Student: The target is Cmr5, a CRISPR type III-B/RAMP module-associated protein from Thermococcaceae: MDIKTLDQERAEFAYRSVLEVANLSVKDSKGNDRGSEVGSKYRSYVKSAPVLILTNGLGQALAFYRSKIKPEANIVGPNENTDNQNNSVLYTKLPEWIIKMMTETKTDKTPKFSADRLAYAYLYKHIAEWLGERGLTDGKDPLKAYTEKNALNAVLLTEETIAFLNWLRRFADAMLEEDKESGEGA

The starting minibinder is: SLIEELKETVENVDPNDKKAVKAAKVLKEFWDSDKDGNYSDEEIEAFQDATVVIYVYMLKAEKKKKKN

A model of the two together, with the target as the first chain:
């Protein structure tokens, strides 16, 4: 595969990833659609992701995203055996799992909707899916794959993630709104 | 595939959409070039910007068709 073709596939995958977020419709417990807010948070997090990775390494960046997602299940890839785990979620289904946990409780106190949590879930999903498409993770969760790889393969994972994030940021800038948290006060 | 749709779109952009026309020209010139990977940062940035413009152009065209 030549360099132009790989980069075009990287761009296509990034476009589809951002489009999924741009088309997101998800309602909180009051019936308000929070999709645009999730998209704005995602745009912000994609912007800061390369710096986080270059400063702390890919492994620490992935662990940070997981700490923000706070999954109550083990995040796994399609080729992982879950016989030992009663509570696992495929990274491809991570945002859907998080939406369910925030909106479908049977208790009197439904967990509060968190656009931050869902935005990090989409970012983690998209990174994991692209690295899996590239064949770099053996069908495993990217954090597990990263910890199992030698130093050369860790560098390859990191470089590919940065290349993908460059496209993801460009599409996020074009297709998603800026986060209102930085808006001007009157 | 979506890449094939991108290439077809580049050949058939609306001539009244000046931003899309410029982006299509940039993409065609980049695809036709034979620099064996020796592109300047400015050339890479121009290619990436043009790619985004054409994908967004395709999205807008698709949304118009679905509204009909």
């Amino acid at each position: 595969m030549d360099i132009k073709t790989l980069d075009q596939e990287r761009a296509e995958f990034a476009y589809r990833s951002v489009l999924e977020v741009a088309n997101l419709s998800v309602k909180d417990s009051k019936g308000n659609d929070r999709g645009s807010e999730v998209g704005s948070k995602y745009r912000s997090y994609v912007k800061s992701a390369p710096v986080l990775i270059l400063t702390n390494g890919l492994g620490q960046a992935l662990a940070f995203y997981r700490s923000k997602i706070k999954p109550e299940a083990n995040i796994v890839g399609p080729n992982e055996n879950t016989d030992n785990q009663n509570n696992s979620v495929l990274y491809t289904k991570l945002p859907e799992w998080i939406i369910k946990m925030m909106t479908e409780t049977k208790t009197d106190k439904t967990p509060k909707f968190s656009a931050d949590r869902l935005a990090y879930a989409y970012l983690y999903k998209h990174i994991a899916e692209w690295l899996g498409e590239r064949g770099l993770t053996d069908g495993k969760d990217p954090l597990k794959a990263y910890t199992e790889k030698n130093a050369l393969n860790a560098v390859l994972l990191t470089e590919e993630t940065i290349a993908f994030l460059n496209w993801l940021r460009r599409f996020a800038d074009a297709m998603l709104e800026e986060d209102k948290e930085s808006g001007e006060g009157a | 595939s979506l890449i094939e749709e991108l290439k077809e779109t580049v050949e058939n952009v609306d001539p009244n959409d000046k931003k899309a026309v410029k982006a299509a020209k940039v993409l065609k010139e980049f695809w036709d070039s034979d620099k064996d990977g020796n592109y300047s940062d400015e050339e890479i940035e121009a290619f990436q910007d043009a790619t985004v413009v054409i994908y967004v152009y395709m999205l807008k065209a698709e949304k118009k068709k679905k509204k009909n």

How does it sit?

Tutor: Every structure and binding effect here, however believable, is a prediction rather than a measurement. The binder lies against a helical face of the target. From its first helix, Leu2 and Ile3 cover a patch around target Glu12. Its third helix runs across target Trp167, Arg170, Phe171, Tyr15 and Leu19. Binder Phe30, Ser33 and Tyr39 hydrogen-bond to target Lys4. This design is our first template.

Student: What does Asp49→Arg do?

Tutor: It is expected to hurt badly. Asp49, in the third helix, forms a salt bridge with target Arg170, whereas the mutant has no reliable placement on the target. Swapping an attractive charge for a repulsive one is the likely cause.

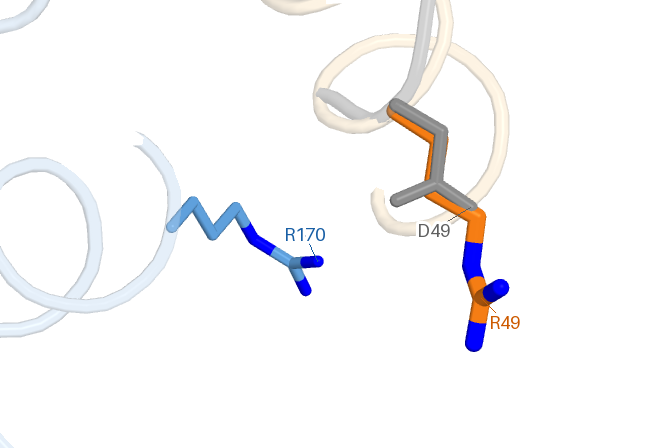
Asp49→Arg beside target Arg170, with the old side chain gray, the new one orange and the target blue. These views use one predicted model apiece and draw its polar contacts as dashes; the text counts only contacts that most of the models share.

Student: And Thr51→Trp with Leu59→Phe?

Tutor: That gives a much poorer predicted binder. In the template, these third-helix residues rest against target Trp167 and Leu19, respectively. With both enlarged, no convincing complex emerges. The rings may crowd the interface, though either could be responsible.

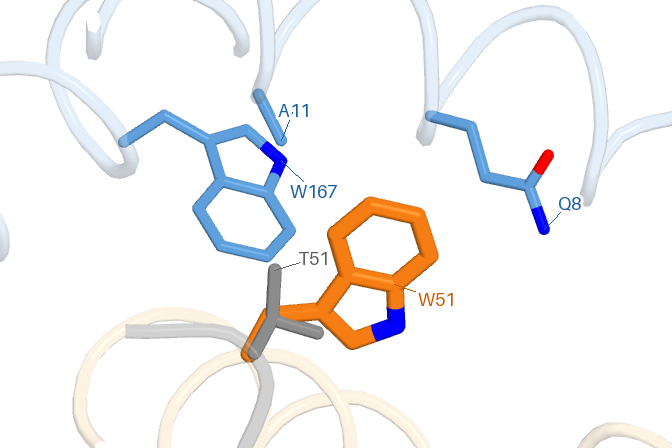
Thr51→Trp near target Gln8, Ala11 and Trp167.

Student: How about Ile3→Leu and Leu59→Thr?

Tutor: The pair is expected to hurt. Ile3 touches target Gln8, Glu9 and Glu12, while leucine, branched differently, reaches only Gln8. Thr59 hydrogen-bonds to target Tyr15 but gives up the nonpolar contact with Leu19. The new bond apparently cannot repay the lost packing.

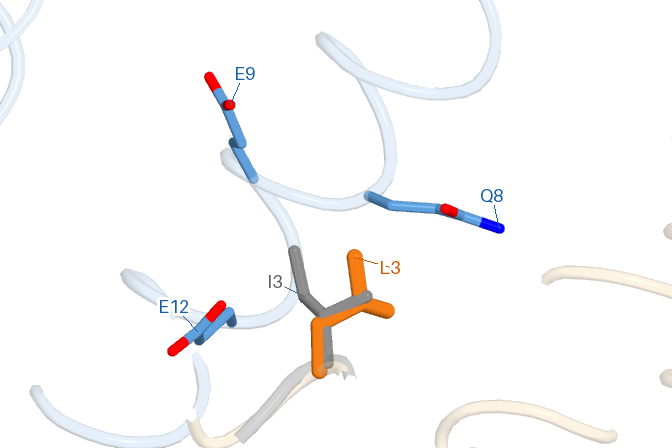
Ile3→Leu with target Gln8, Glu9 and Glu12.

Student: What about Phe47→Ile with Asp49→Asn?

Tutor: This is a poorer predicted binder, and its placement is uncertain. The third helix loses both the ring that lies against target Trp167 and the charge that pairs with Arg170. Asparagine resembles aspartate in shape but cannot form a salt bridge. Either loss could matter.

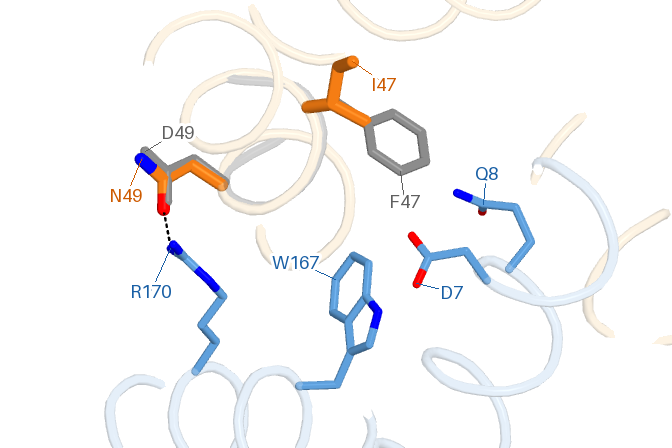
Phe47→Ile and Asp49→Asn among target Asp7, Gln8, Trp167 and Arg170.

Student: What happens with Lys7→Phe?

Tutor: It makes a better predicted binder and becomes the template. Lys7, in the first helix, only grazes target Gln8, and phenylalanine makes no consistent target contact in this design. The contacts leave the gain unexplained.

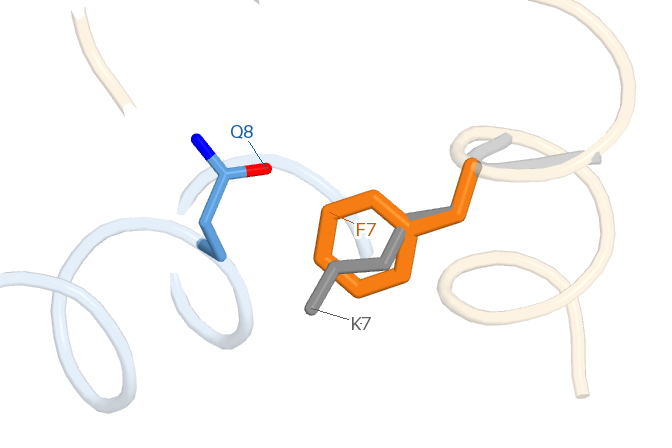
Lys7→Phe near target Gln8.

Student: And Leu6→His with Ala61→Leu?

Tutor: Together they are expected to help, so both join the template. Neither position, in the first and third helices respectively, holds a contact with the target before or after. However, binder Phe7 now settles against target Gln8, which suggests an indirect adjustment of the fit.

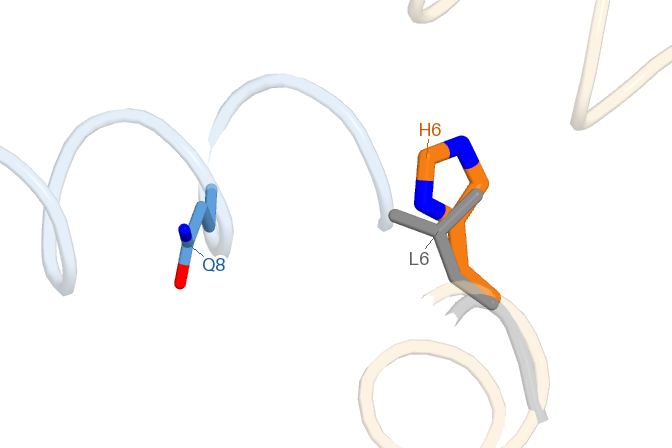
Leu6→His near target Gln8.

Student: What comes of Glu43→Ser?

Tutor: Predicted binding is essentially unchanged, and the template stays. Neither side chain engages the target from this third-helix position. Binder Tyr39 loses its hydrogen bond to target Lys4, apparently at little cost.

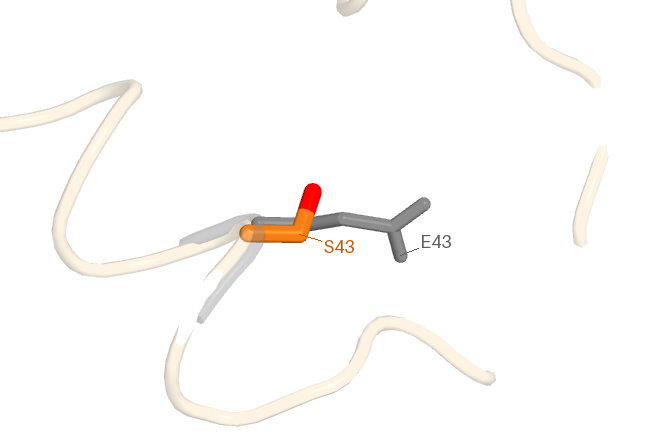
Glu43→Ser, with no target residue near enough to show.

Student: How do Lys22→Ala and Gln48→Met fare?

Tutor: They yield a far poorer predicted binder, with no dependable pose. Lys22, in the second helix, has no lasting target contact. Gln48, in the third, lies against target Trp167 and Arg170 and hydrogen-bonds to the latter. Methionine lacks the amide for that bond, making it the likelier culprit, though this pair cannot establish that.

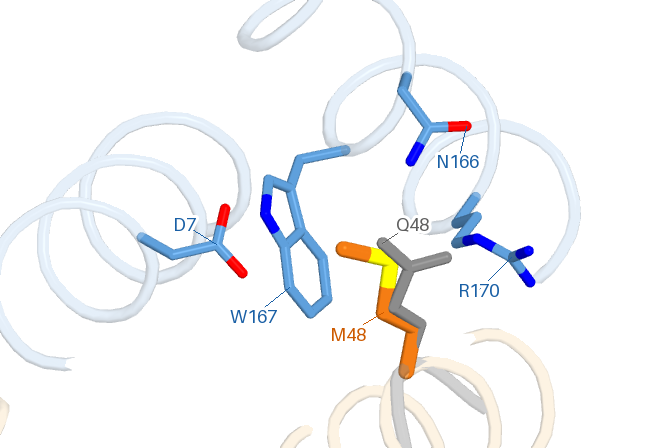
Gln48→Met overlaid on the template's pose, with target Asp7, Asn166, Trp167 and Arg170.

Student: And Val26→Thr with Gln48→Met?

Tutor: The combination is expected to hurt severely. Position 26, in the second helix, stays out of the interface. Met48 touches target Asn166, Trp167 and Arg170, but the hydrogen bond to Arg170 is gone. The binder also shifts, and its Tyr39 loses the bond to target Lys4. Packing alone seems a poor substitute for glutamine's polar contact.

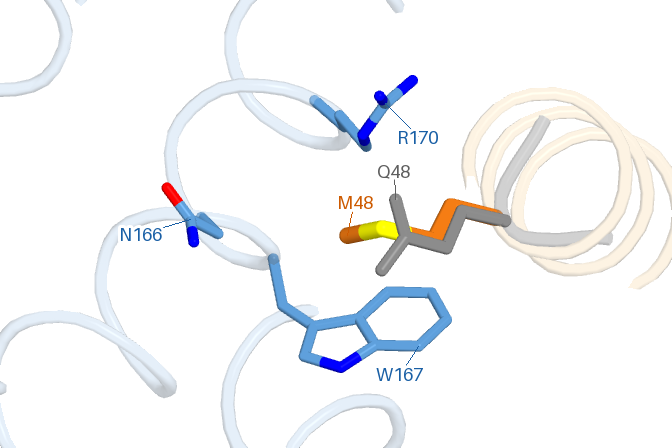
Gln48→Met with target Asn166, Trp167 and Arg170.

Student: What about Leu2→Phe and Leu59→Met?

Tutor: This design is a much poorer predicted binder. Met59 keeps the contact with target Leu19. Leu2, though, spans target Glu12, Tyr15 and Arg16, whereas phenylalanine meets Gln8 and Glu12. Binder Ile3 also loses Glu9 and Glu12, and Phe7 loses Gln8. The larger ring may unseat the first helix, although Met59 could contribute.

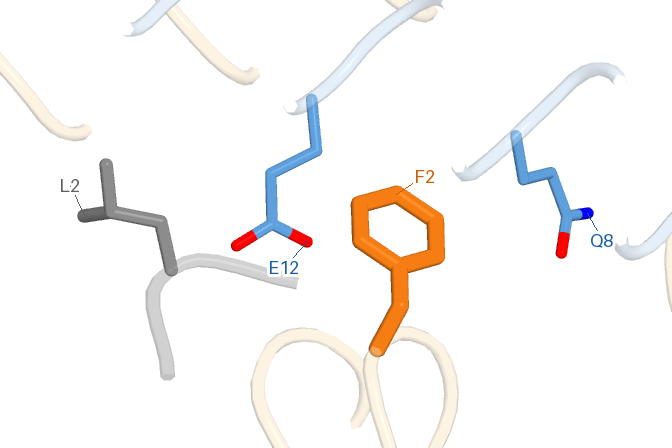
Leu2→Phe with target Gln8 and Glu12, the template overlaid on the new pose.

Student: And Phe7→Lys with Tyr55→His?

Tutor: Expect those to hurt greatly, leaving no trustworthy predicted pose. One mutation undoes an earlier gain. The other replaces a third-helix ring nestled against target Glu12, Tyr15 and Phe171. Smaller, more polar histidine may fill that aromatic patch badly, but the two effects cannot be separated.

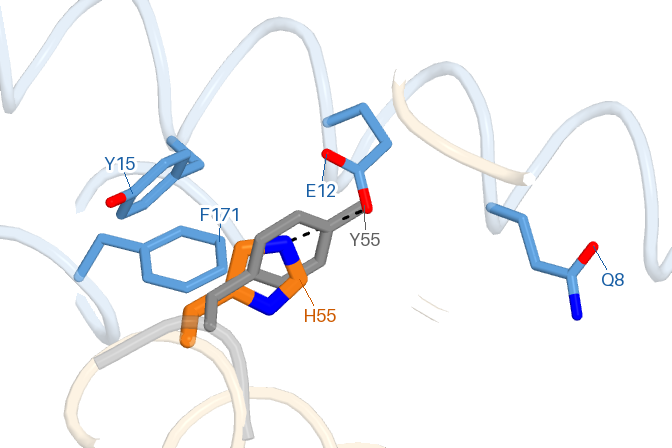
Tyr55→His among target Gln8, Glu12, Tyr15 and Phe171.

Student: What do Phe7→Leu and Tyr39→Leu do?

Tutor: They leave predicted binding about level, so neither is kept. Leu7 drops the contact with target Gln8, and Leu39, in a loop, cannot hydrogen-bond to target Lys4. Neither contact appears essential.

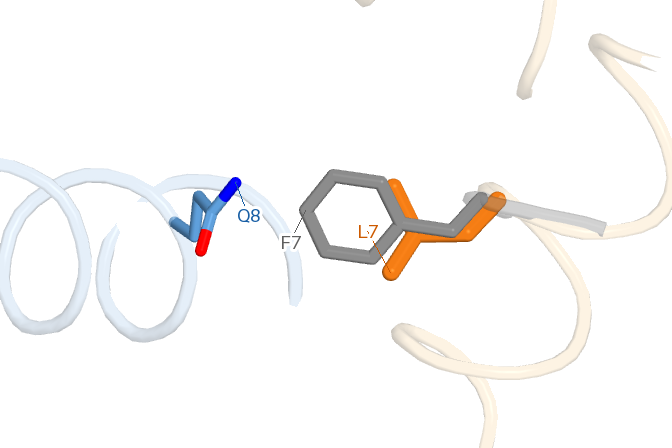
Phe7→Leu near target Gln8.

Student: How about Phe47→Met with Lys67→Ala?

Tutor: The result is a better predicted binder and the new template. Met47 lies against target Trp167, as phenylalanine does, and its flexible, sulfur-containing chain may fit that ring more comfortably. Position 67, at the end of the third helix, is off the interface either way. Neither mutation can take sole credit.

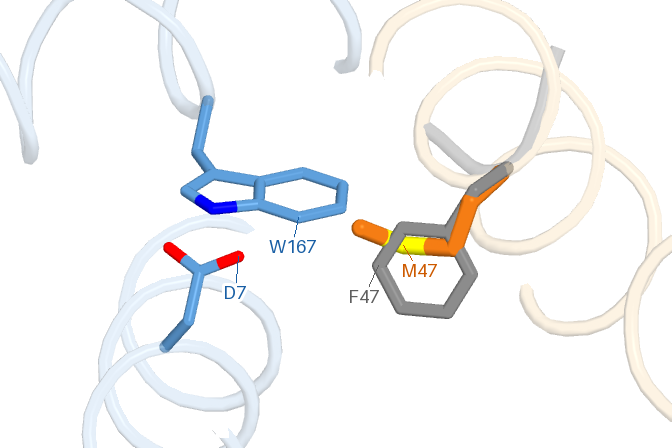
Phe47→Met beside target Asp7 and Trp167.

Student: What does Gln48→Met do alone?

Tutor: It is expected to hurt badly. The template's glutamine touches target Trp167 and bonds to Arg170, while the mutant finds no reliable pose. This isolates the mutation and supports the inference that the amide matters.

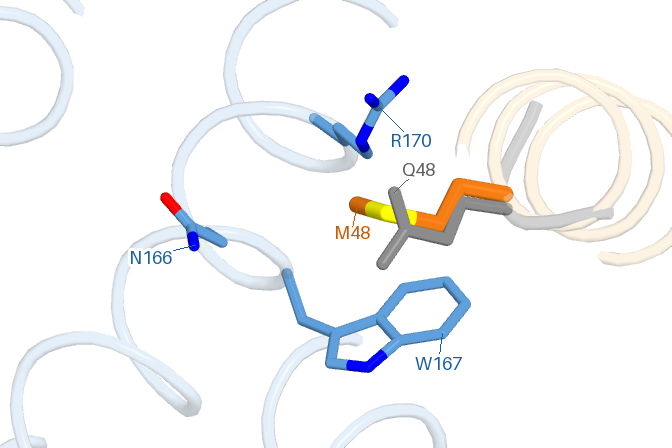
Gln48→Met superimposed on the template's pose, near target Asn166, Trp167 and Arg170.

Student: And Asn16→Lys with Gln48→Met?

Tutor: That is a far poorer predicted binder too, again without a credible placement. Asn16 sits in a loop with no stable target contact, and lysine there evidently does not make up for losing Gln48.

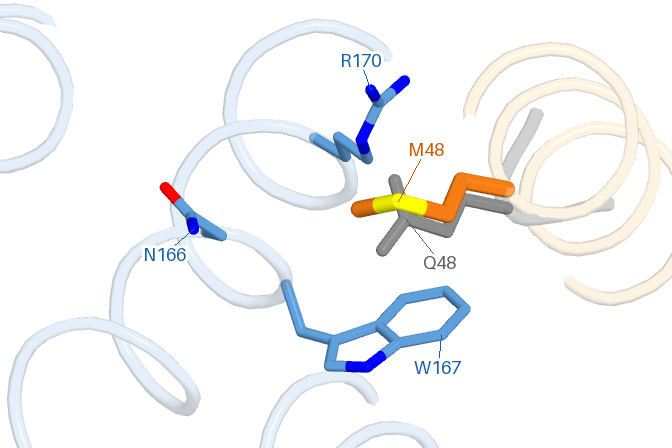
Gln48→Met laid over the template's pose, beside target Asn166, Trp167 and Arg170.

Student: Which design is best overall?

Tutor: The template carrying Leu6→His, Lys7→Phe, Phe47→Met, Ala61→Leu and Lys67→Ala. It is a far better predicted binder than the start, with a confidently modelled interface: SLIEEHFETVENVDPNDKKAVKAAKVLKEFWDSDKDGNYSDEEIEAMQDATVVIYVYMLKLEKKKKAN

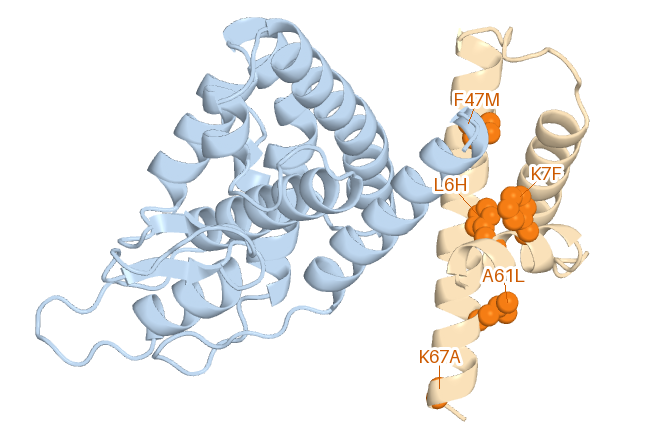
The final complex, with the target pale blue, the binder pale orange and the mutated side chains as orange spheres.

Student: So what does this target want?

Tutor: The predictions most clearly favor two polar partners for target Arg170: a hydrogen-bonding amide at binder position 48 and a negative charge at 49. Around them, Met47, Thr51 and Val52 cover target Trp167, while Tyr55 supplies a large ring against Tyr15 and Phe171. Aliphatic Leu2 and Ile3 sit by target Glu12, and Leu59 meets Leu19. Position 7 does better with phenylalanine than lysine, while Tyr39's bond to target Lys4 seems dispensable.

Above all, the predictions argue against arginine at 49 and methionine at 48. On weaker evidence from paired mutations, they also discourage bulky rings at 2, 51 and 59, and histidine at 55.